The binder covers a largely helical patch of decaprenylphosphoryl-2-keto-beta-D-erythro-pentose reductase, a bacterial enzyme. The surface is rich in aromatic and aliphatic side chains, and the 67-residue minibinder lays two helices across it. All structures and binding changes described here are computed from predicted interfaces, not measured.

Target sequence: MRVLVIGATSSVAGGVIRQWADRGATLFLVGRDESRLQAISEQYNDNVSGTYSYDFSDVDQASPMVDEARAALGQIDCVLLAQGYLPEQIETEDSYELASHTIDSNFTWVIAQIIPLVQLLVEQNHGSIGVITSVAGDRGRPRNYTYGAAKGGLSLYLQGLRSRLWSTPVDVITFKLGPVDTPMTASHEKNFSFSTVEQVAGCIVKAFDKPRGREVYVPGYWCWVLAVVRIMPEWLFQRLKFLSAR

Starting binder: SEEKAELLQLMEMHQEMLEELMEIYEEEKEAGTEESEEHMKQTLMVAGVMIFQMRIMEKMLEALENQ

This is the structural model for those sequences.
């Protein structure tokens, strides 16, 4: 199994990489931090066929990156896009620069990668592309609506792409993650809704084992919570402190 | 067991939300406004979905405990 991981230095990606390496997968790793990519490559030396580091804001590098992944792997079976950026919401309210960076890094720069990846997978007539989004994109909340807007837009984009590719063997999988206990969320107050990296990675790997075009809530019980939240009338939403409080 | 612990936590969150929904329902009932009748219906609809989900979660918990 030959796999491409973009955002390879994220904690969730680390869990997925470990499980795929344990299965003997051949990996190509992409991220922004060259030294961290090299550390992962050395840790999984028998599995990693190459790495590519670049600033994802340089959208013109997405096509060369995909070309190098193809050259190293040959045919690509699975692609995971695991990158994300979660700022403090308050900081995005007074800074257009931080708000636009949040939207770009979680949405528009990801599209720059998806386009050449879809072209490759369609040419192969084979493969699965899985993209990490968030439950935060299902309904806006005061604590994270800038991030939620970006991830919600990405989820919507993937719905359309999945429909476009429905008659092909190329599968588009959307991973809507709930809160995960990671270094990125270490400063957040932890509650019963936070999942471990290992739980999340296990769900993602399991979804790729039976690749069908779909949206997957991670963990799966989040679909029940968001089904209620999405149908909730505005006046009622605003009365529920767990949802509408900052 | 980790799966069981997460299910129990989610069931507790549903219970707390249901309690809050019932308080809102009673407040709307006492208000007696033209809007309050529609708000009562909407609150019961949401509570009904959550009660249905709670029953499913109870069956999933039973299955996990029987393994």
């Amino acid at each position: 199994m030959r796999v491409l991981v973009i955002g390879a230095t994220s904690s969730v990606a680390g869990g997925v990489i470990r499980q795929w390496a344990d299965r003997g997968a051949t990996l190509f790793l992409v991220g922004r931090d060259e030294s961290r990519l090299q550390a992962i490559s050395e840790q999984y030396n028998d599995n990693v066929s190459g790495t590519y580091s670049y600033d994802f804001s340089d959208v013109d590098q997405a096509s060369p990156m995909v070309d190098e992944a193809r050259a190293a792997l040959g045919q690509i079976d699975c692609v995971l896009l695991a990158q994300g950026y979660l700022p403090e919401q308050i900081e995005t309210e007074d800074s257009y620069e931080l708000a636009s960076h949040t939207i770009d890094s979680n949405f528009t720069w990801v599209i720059a990668q998806i386009i050449p990846l879809v072209q490759l997978l369609v040419e192969q007539n084979h493969g699965s592309i899985g993209v990490i989004t968030s439950v935060a994109g299902d309904r806006g909340r005061p604590r994270n609506y800038t991030y939620g807007a970006a991830k919600g837009g990405l989820s919507l984009y993937l719905q359309g792409l999945r429909s476009r590719l429905w008659s092909t063997p190329v599968d588009v999988i959307t991973f809507k993650l709930g809160p995960v206990d990671t270094p990125m969320t270490a400063s957040h107050e932890k509650n019963f809704s936070f999942s471990t990296v290992e739980q999340v990675a296990g769900c993602i790997v399991k979804a790729f084992d039976k690749p069908r075009g779909r949206e997957v809530y991670v963990p799966g019980y989040w679909c029940w919570v968001l089904a209620v939240v999405r149908i909730m009338p505005e006046w009622l939403f605003q009365r529920l402190k767990f949802l509408s409080a900052r | 067991s980790e799966e069981k612990a997460e299910l129990l936590q989610l069931m507790e969150m549903h219970q707390e939300m249901l309690e809050e929904l019932m308080e809102i329902y009673e407040e709307e009932k006492e208000a007696g406004t033209e809007e309050s009748e529609e708000h009562m219906k909407q609150t019961l609809m949401v509570a009904g979905v959550m009660i249905f989900q709670m029953r499913i979660m109870e069956k999933m918990l039973e299955a996990l405990e029987n393994q």

The binder's first helix runs from the target's Gln199, Tyr221 and Phe192 toward Leu236 and Arg239, while the second covers the target's Trp235, Pro233, Val228 and Trp224. Throughout, residues numbered 67 or lower are the binder's, and higher numbers are the target's.

The first mutant combines Ile24→Glu and Lys59→Ala. Ile24 rests against the target's Trp235, Leu236 and Arg239, while Lys59 has no lasting contact. Predicted affinity decreases relative to the starting design. The mutant cannot be placed reliably, plausibly because a carboxylate suits this greasy site poorly, though the two mutations are not separated.

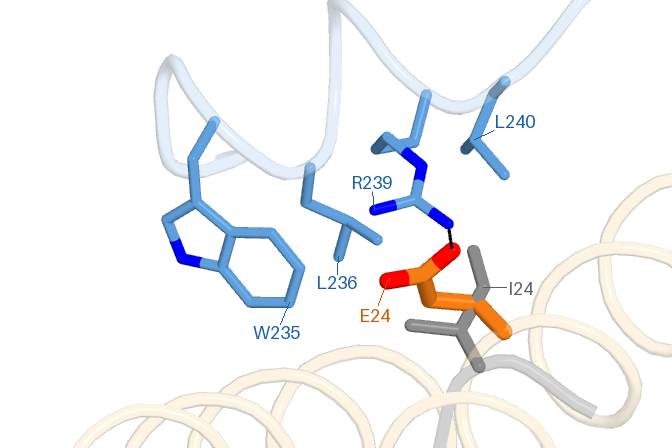
Ile24→Glu is shown with the old side chain in gray, the new one in orange, and target residues Trp235, Leu236 and Arg239 in blue. Here and below, any dashes link polar atoms that lie close in one sampled model; some don't hold up in repeat predictions, and the text doesn't count them.

Glu6→Tyr, Glu16→His and Met17→Gln all fall on the first helix. Glu6 hydrogen-bonds to the target's Gln199 and touches Tyr221, while Met17 lies against Phe242, which Glu16 only grazes. The result is predicted to be a looser binder than the starting design. Its position is uncertain, and a polar replacement for Met17 beside a phenyl ring is one possible cause.

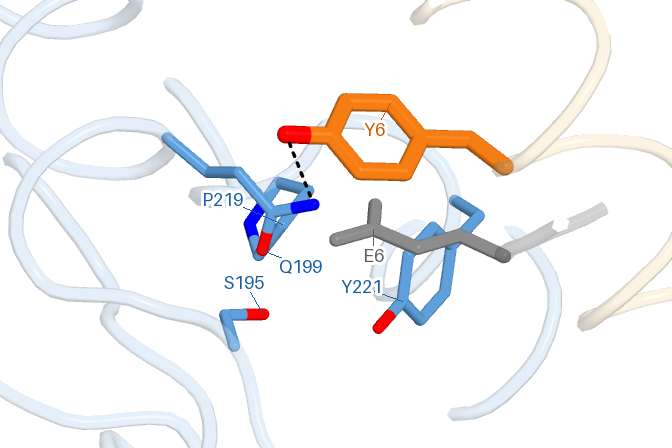
Glu6→Tyr is shown near target residues Gln199, Pro219 and Tyr221.

Glu6→Tyr next comes with Met50→Phe, which replaces a second-helix contact with the target's Val228. The computed verdict is essentially unchanged binding, so the starting design stays. Tyr6 trades the Gln199 hydrogen bond for contact with Pro219 and keeps Tyr221, while Phe50 still meets Val228. Both rings seem tolerated, which points to position 16 or 17 for the previous loss.

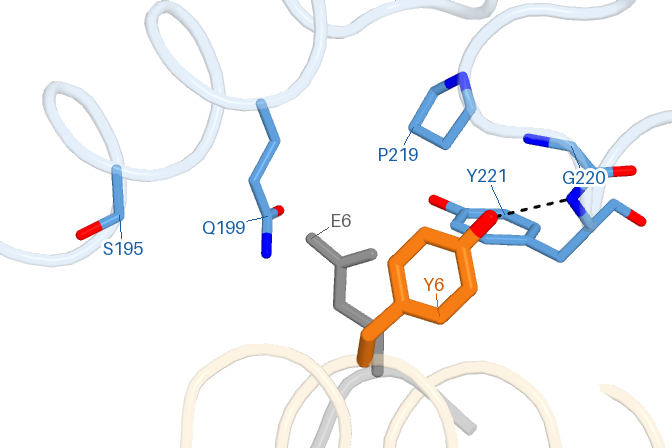
Glu6→Tyr appears with the target's Gln199, Pro219, Gly220 and Tyr221.

Glu6→Asp shortens the same side chain, and Gln9→Met replaces an amide lying on the target's Phe192. Together they probably improve binding, by the model's estimate, and this becomes the best design so far. Asp6 keeps Tyr221 but loses the bond to Gln199, while Met9 reaches both Phe192 and Tyr221. A flexible nonpolar chain bridging two rings is a likely benefit, although Asp6 may contribute.

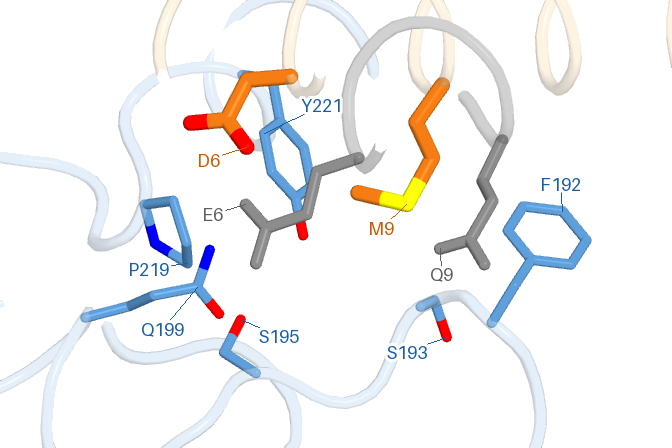
Glu6→Asp and Gln9→Met are drawn with the target's Phe192, Gln199 and Tyr221.

Glu16→Asp and Glu28→Pro replace, respectively, a glancing contact with the target's Phe192 and a salt bridge to Arg239. With these mutations, the modelled binder appears to bind less tightly than the best design so far. No dependable arrangement emerges. Proline cannot form the salt bridge and may also distort the first helix.

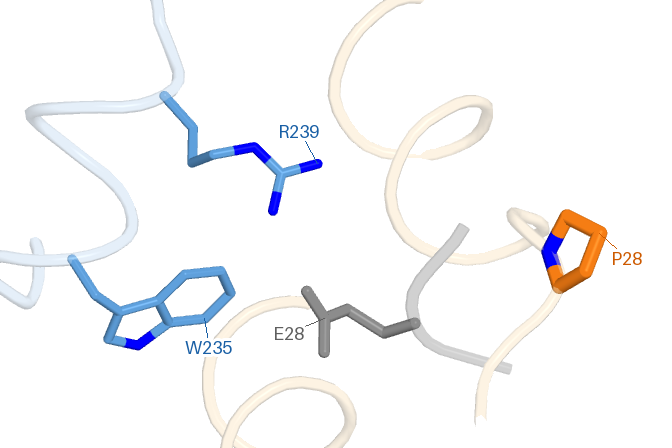
Glu28→Pro, with the mutant overlaid on the earlier design's pose, is shown near the target's Trp235 and Arg239.

Gln42→Glu alters a second-helix residue that sits on the target's Pro233 and hydrogen-bonds to Trp235. Binding holds about steady, per the model, and the mutation is not kept. Glu42 preserves both interactions and adds some packing against Trp235. Either side chain can accept a hydrogen bond from an indole, which may explain the tie.

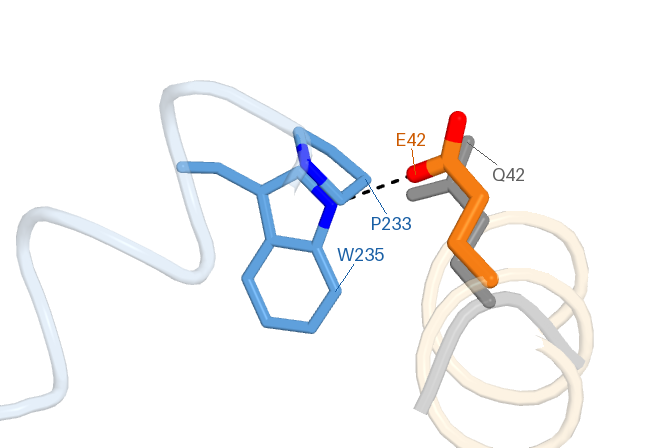
Gln42→Glu is shown beside the target's Pro233 and Trp235.

Leu10→Tyr, Glu28→Asp and Gln53→Ser span both helices. Leu10 touches the target's Tyr221 and Trp224, Glu28 pairs with Arg239, and Gln53 lies against Trp224 and hydrogen-bonds to its backbone. Predicted affinity decreases sharply from that of the best design so far. The model finds no clear placement. Tyrosine may crowd the target's rings, and the two shortened side chains may fall short of their partners.

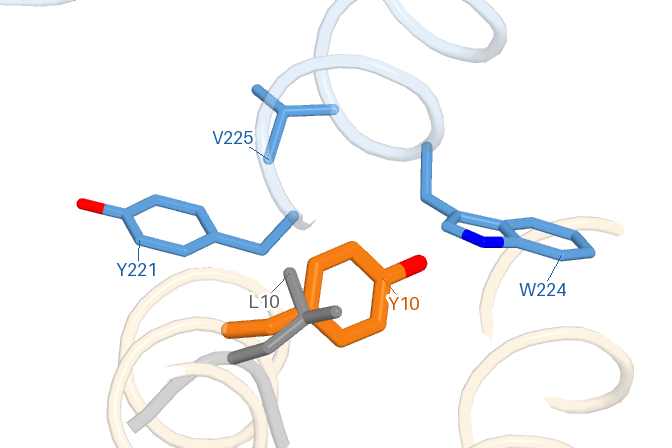
Leu10→Tyr is drawn among target residues Tyr221, Trp224 and Val225.

His39→Arg, Gln42→Glu and Glu62→Ile lie on the second helix. His39 touches the target's Trp235, Gln42 meets Pro233 and Trp235, and Glu62 has no stable partner. The resulting binder is predicted to be tighter than the best design so far, and all three mutations carry forward. Arg39 lies against Trp235 despite the like charge of nearby Arg239, Glu42 keeps the hydrogen bond, and Ile62 remains unengaged. Since Glu42 alone is neutral, a cation–π interaction from Arg39 is an attractive explanation, but Ile62 or the combination could matter.

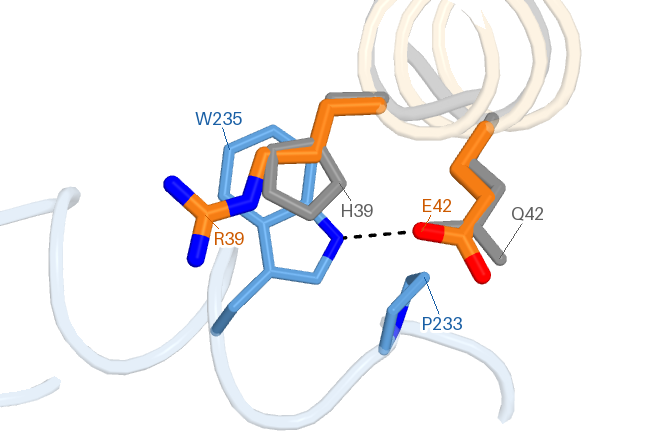
Gln42→Glu and His39→Arg appear with the target's Pro233 and Trp235.

Glu20→Leu, Glu42→Ile and Gln53→Ser change a contact with the target's Leu240 and the residues that hydrogen-bond to Trp235 and the Trp224 backbone. The predicted verdict is greatly reduced binding. The complex is too uncertain to read contacts from. Ser53 is common to this and the earlier steep loss, making it a suspect, though it is never tested alone.

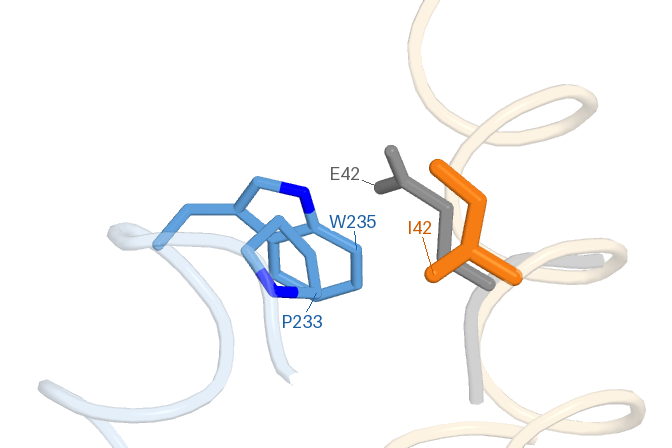
Glu42→Ile is shown against the target's Pro233 and Trp235.

Met9→Tyr replaces the bridge between the target's Phe192 and Tyr221, and Glu27→Arg replaces a salt-bridge partner of Arg239. The model suggests that the pair probably impairs binding severely. It yields no trustworthy geometry. Reversing the charge would turn attraction to Arg239 into repulsion, and a rigid tyrosine may fit less well than methionine.

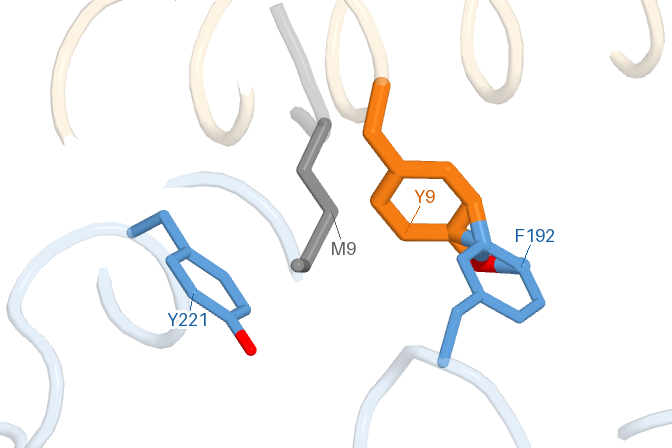
Met9→Tyr is drawn with the target's Phe192 and Tyr221.

Ile24→Tyr and Arg39→Ile both alter neighbors of the target's Trp235, with Ile24 also touching Leu236, Arg239 and Leu240. With these mutations, the binder appears in the model to bind far less tightly. Where it sits is unresolved. Tyrosine may be too bulky for the space around position 24, and any cation–π contribution from Arg39 would vanish.

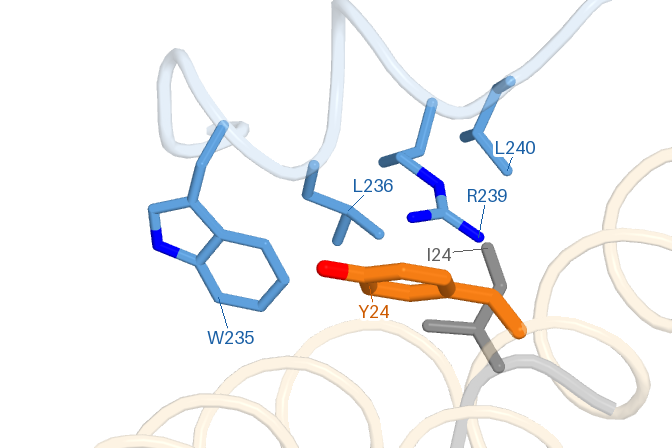
Ile24→Tyr appears among the target's Trp235, Leu236, Arg239 and Leu240.

Leu10→Val trims a first-helix side chain that touches the target's Tyr221 and Trp224. Binding rises, per the model, and Val10 joins the best design so far. Valine retains Tyr221. Farther away, the binder's Glu20 and Ile24 leave Leu240, and Arg39 is no longer close to Arg239. A smaller nonpolar residue may let the helices settle more comfortably, though the contacts alone do not establish why.

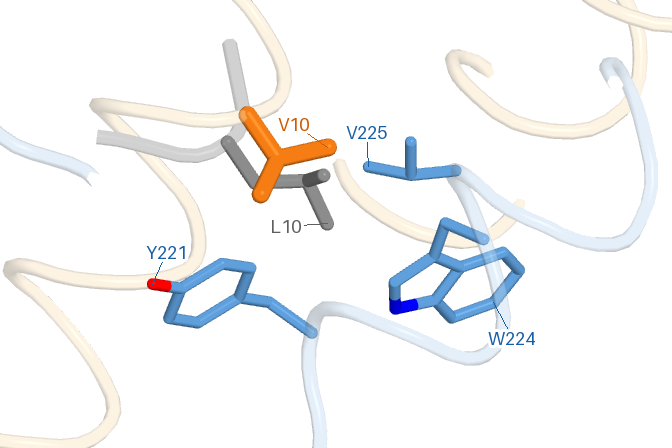
Leu10→Val is shown with the target's Tyr221, Trp224 and Val225.

Glu42→Ile, Met45→Lys and Ile56→Lys run along the second helix. Glu42 meets the target's Pro233 and hydrogen-bonds to Trp235, Met45 brushes Ile231, and Ile56 rests on Trp224. Against the best design so far, computed affinity decreases. Ile42 touches the same partners without the hydrogen bond, Lys45 has no steady contact, and Lys56 still reaches Trp224. The binder also loses packing at Tyr221, Ile231 and Trp235 from other positions. The missing bond and new charges beside nonpolar surface could each be costly.

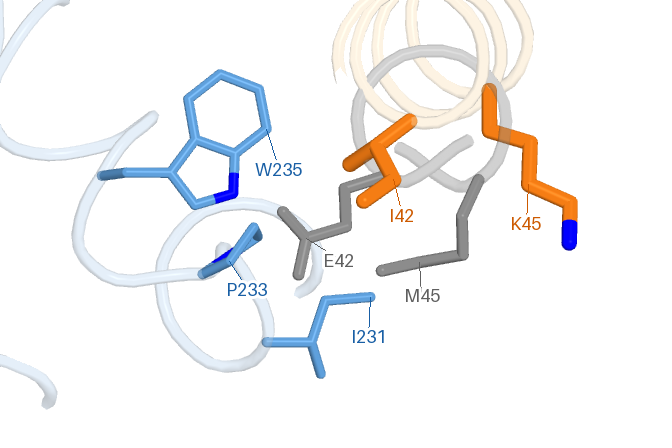
Glu42→Ile and Met45→Lys are drawn near the target's Ile231, Pro233 and Trp235.

Leu7→Gln and Met60→Leu flank the target's Trp224, which Leu7 skims and Met60 contacts more fully. This mutant is expected to be a looser binder than the best design so far. Both new residues make much the same contacts as the old, so the contacts leave the loss unexplained.

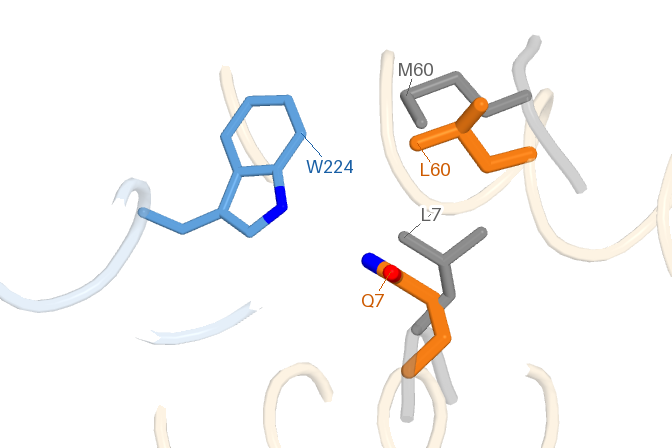
Met60→Leu and Leu7→Gln are shown around the target's Trp224.

Val10→Ser puts a hydroxyl where valine meets the target's Tyr221. The model's verdict is reduced binding. Ser10 still touches Tyr221, while the binder's Met13 gains contacts and Val49 loses Ile231. Smallness alone seems insufficient here, presumably because serine offers the ring little nonpolar surface.

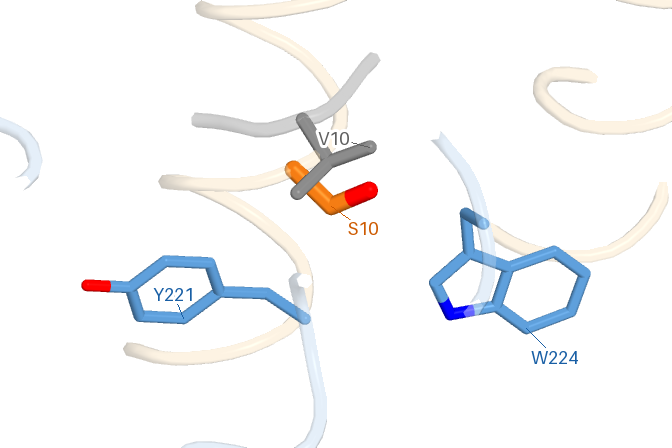
Val10→Ser appears beside the target's Tyr221 and Trp224.

Met9→Gln and Val10→Leu restore two starting residues. Met9 and Val10 both touch the target's Tyr221, and Met9 also meets Phe192. The reversal probably impairs binding, according to the prediction. Gln9 touches Phe192 and hydrogen-bonds to its backbone but loses Tyr221, while Leu10 contacts Tyr221 and Trp224. This agrees with the earlier gains and suggests that nonpolar fit matters more here than an added hydrogen bond.

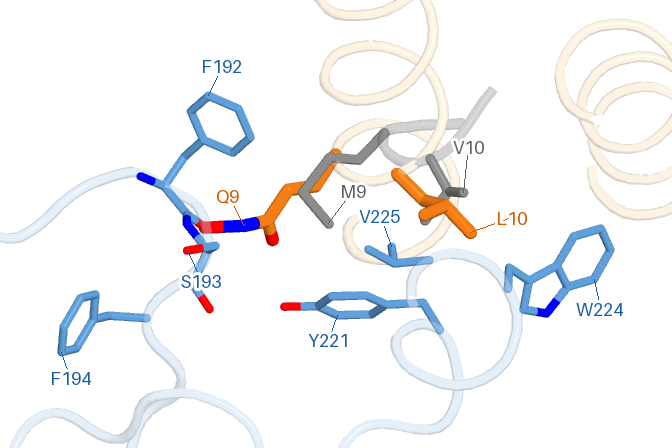
Met9→Gln and Val10→Leu are drawn with the target's Phe192, Tyr221 and Trp224.

Thr43→Ile replaces a faint contact with the target's Trp235, and Gln53→Glu replaces the amide bonded to the Trp224 backbone. Binding rises, per the model, and both mutations are kept. Ile43 now rests on Trp235, Glu53 stays against Trp224 without the hydrogen bond, and the binder's Glu20 and Val46 pick up Leu240 and Met232, respectively. Fuller nonpolar cover of Trp235 is a plausible cause, although neither mutation is isolated.

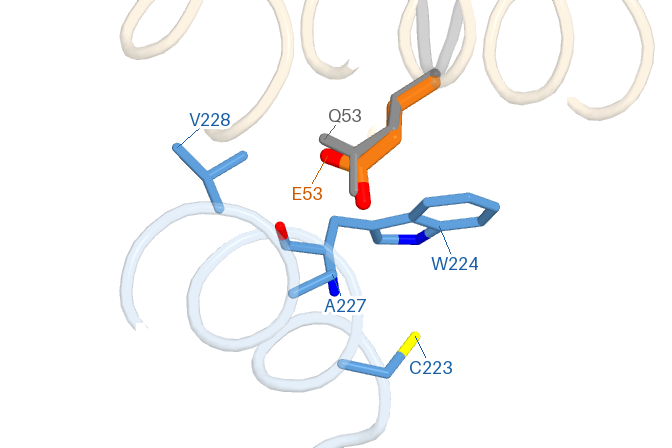
Gln53→Glu is shown near the target's Cys223, Trp224, Ala227 and Val228.

This mutant is the best design overall, with a confidently modelled interface and far better predicted binding than the start. It carries Glu6→Asp, Gln9→Met, Leu10→Val, His39→Arg, Gln42→Glu, Thr43→Ile, Gln53→Glu and Glu62→Ile.

Final binder: SEEKADLLMVMEMHQEMLEELMEIYEEEKEAGTEESEERMKEILMVAGVMIFEMRIMEKMLIALENQ

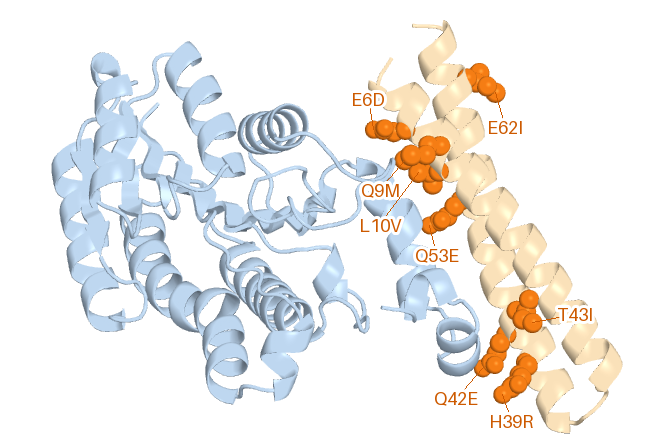
The whole final complex shows the target in pale blue, the binder in pale orange, and side chains that differ from the start as orange spheres.

The predictions favor a binder that covers this target's aromatic residues with well-sized, mostly nonpolar side chains. At the target's Phe192 and Tyr221, they favor flexible Met9 and small, hydrophobic Val10. Position 10 has the cleanest evidence, since valine beats both leucine and serine in single mutations. Around the target's Trp235, the favored set is Ile24, Arg39, Ile43 and a hydrogen-bond acceptor at 42. The target's Trp224 is covered by Val10, His14, Glu53, Ile56, Met57 and Met60, and a hydrogen bond to its backbone appears dispensable. Val46, Val49 and Met50 cover the nonpolar stretch between the two tryptophans, while Glu27 supplies an acidic partner for Arg239.

The predictions disfavor serine at 10. Less certainly, because these mutations come in combinations, they also argue against charge or bulk at 24, arginine at 27, proline at 28, isoleucine at 42, serine at 53, tyrosine at 9 or 10, and lysines facing the nonpolar patch.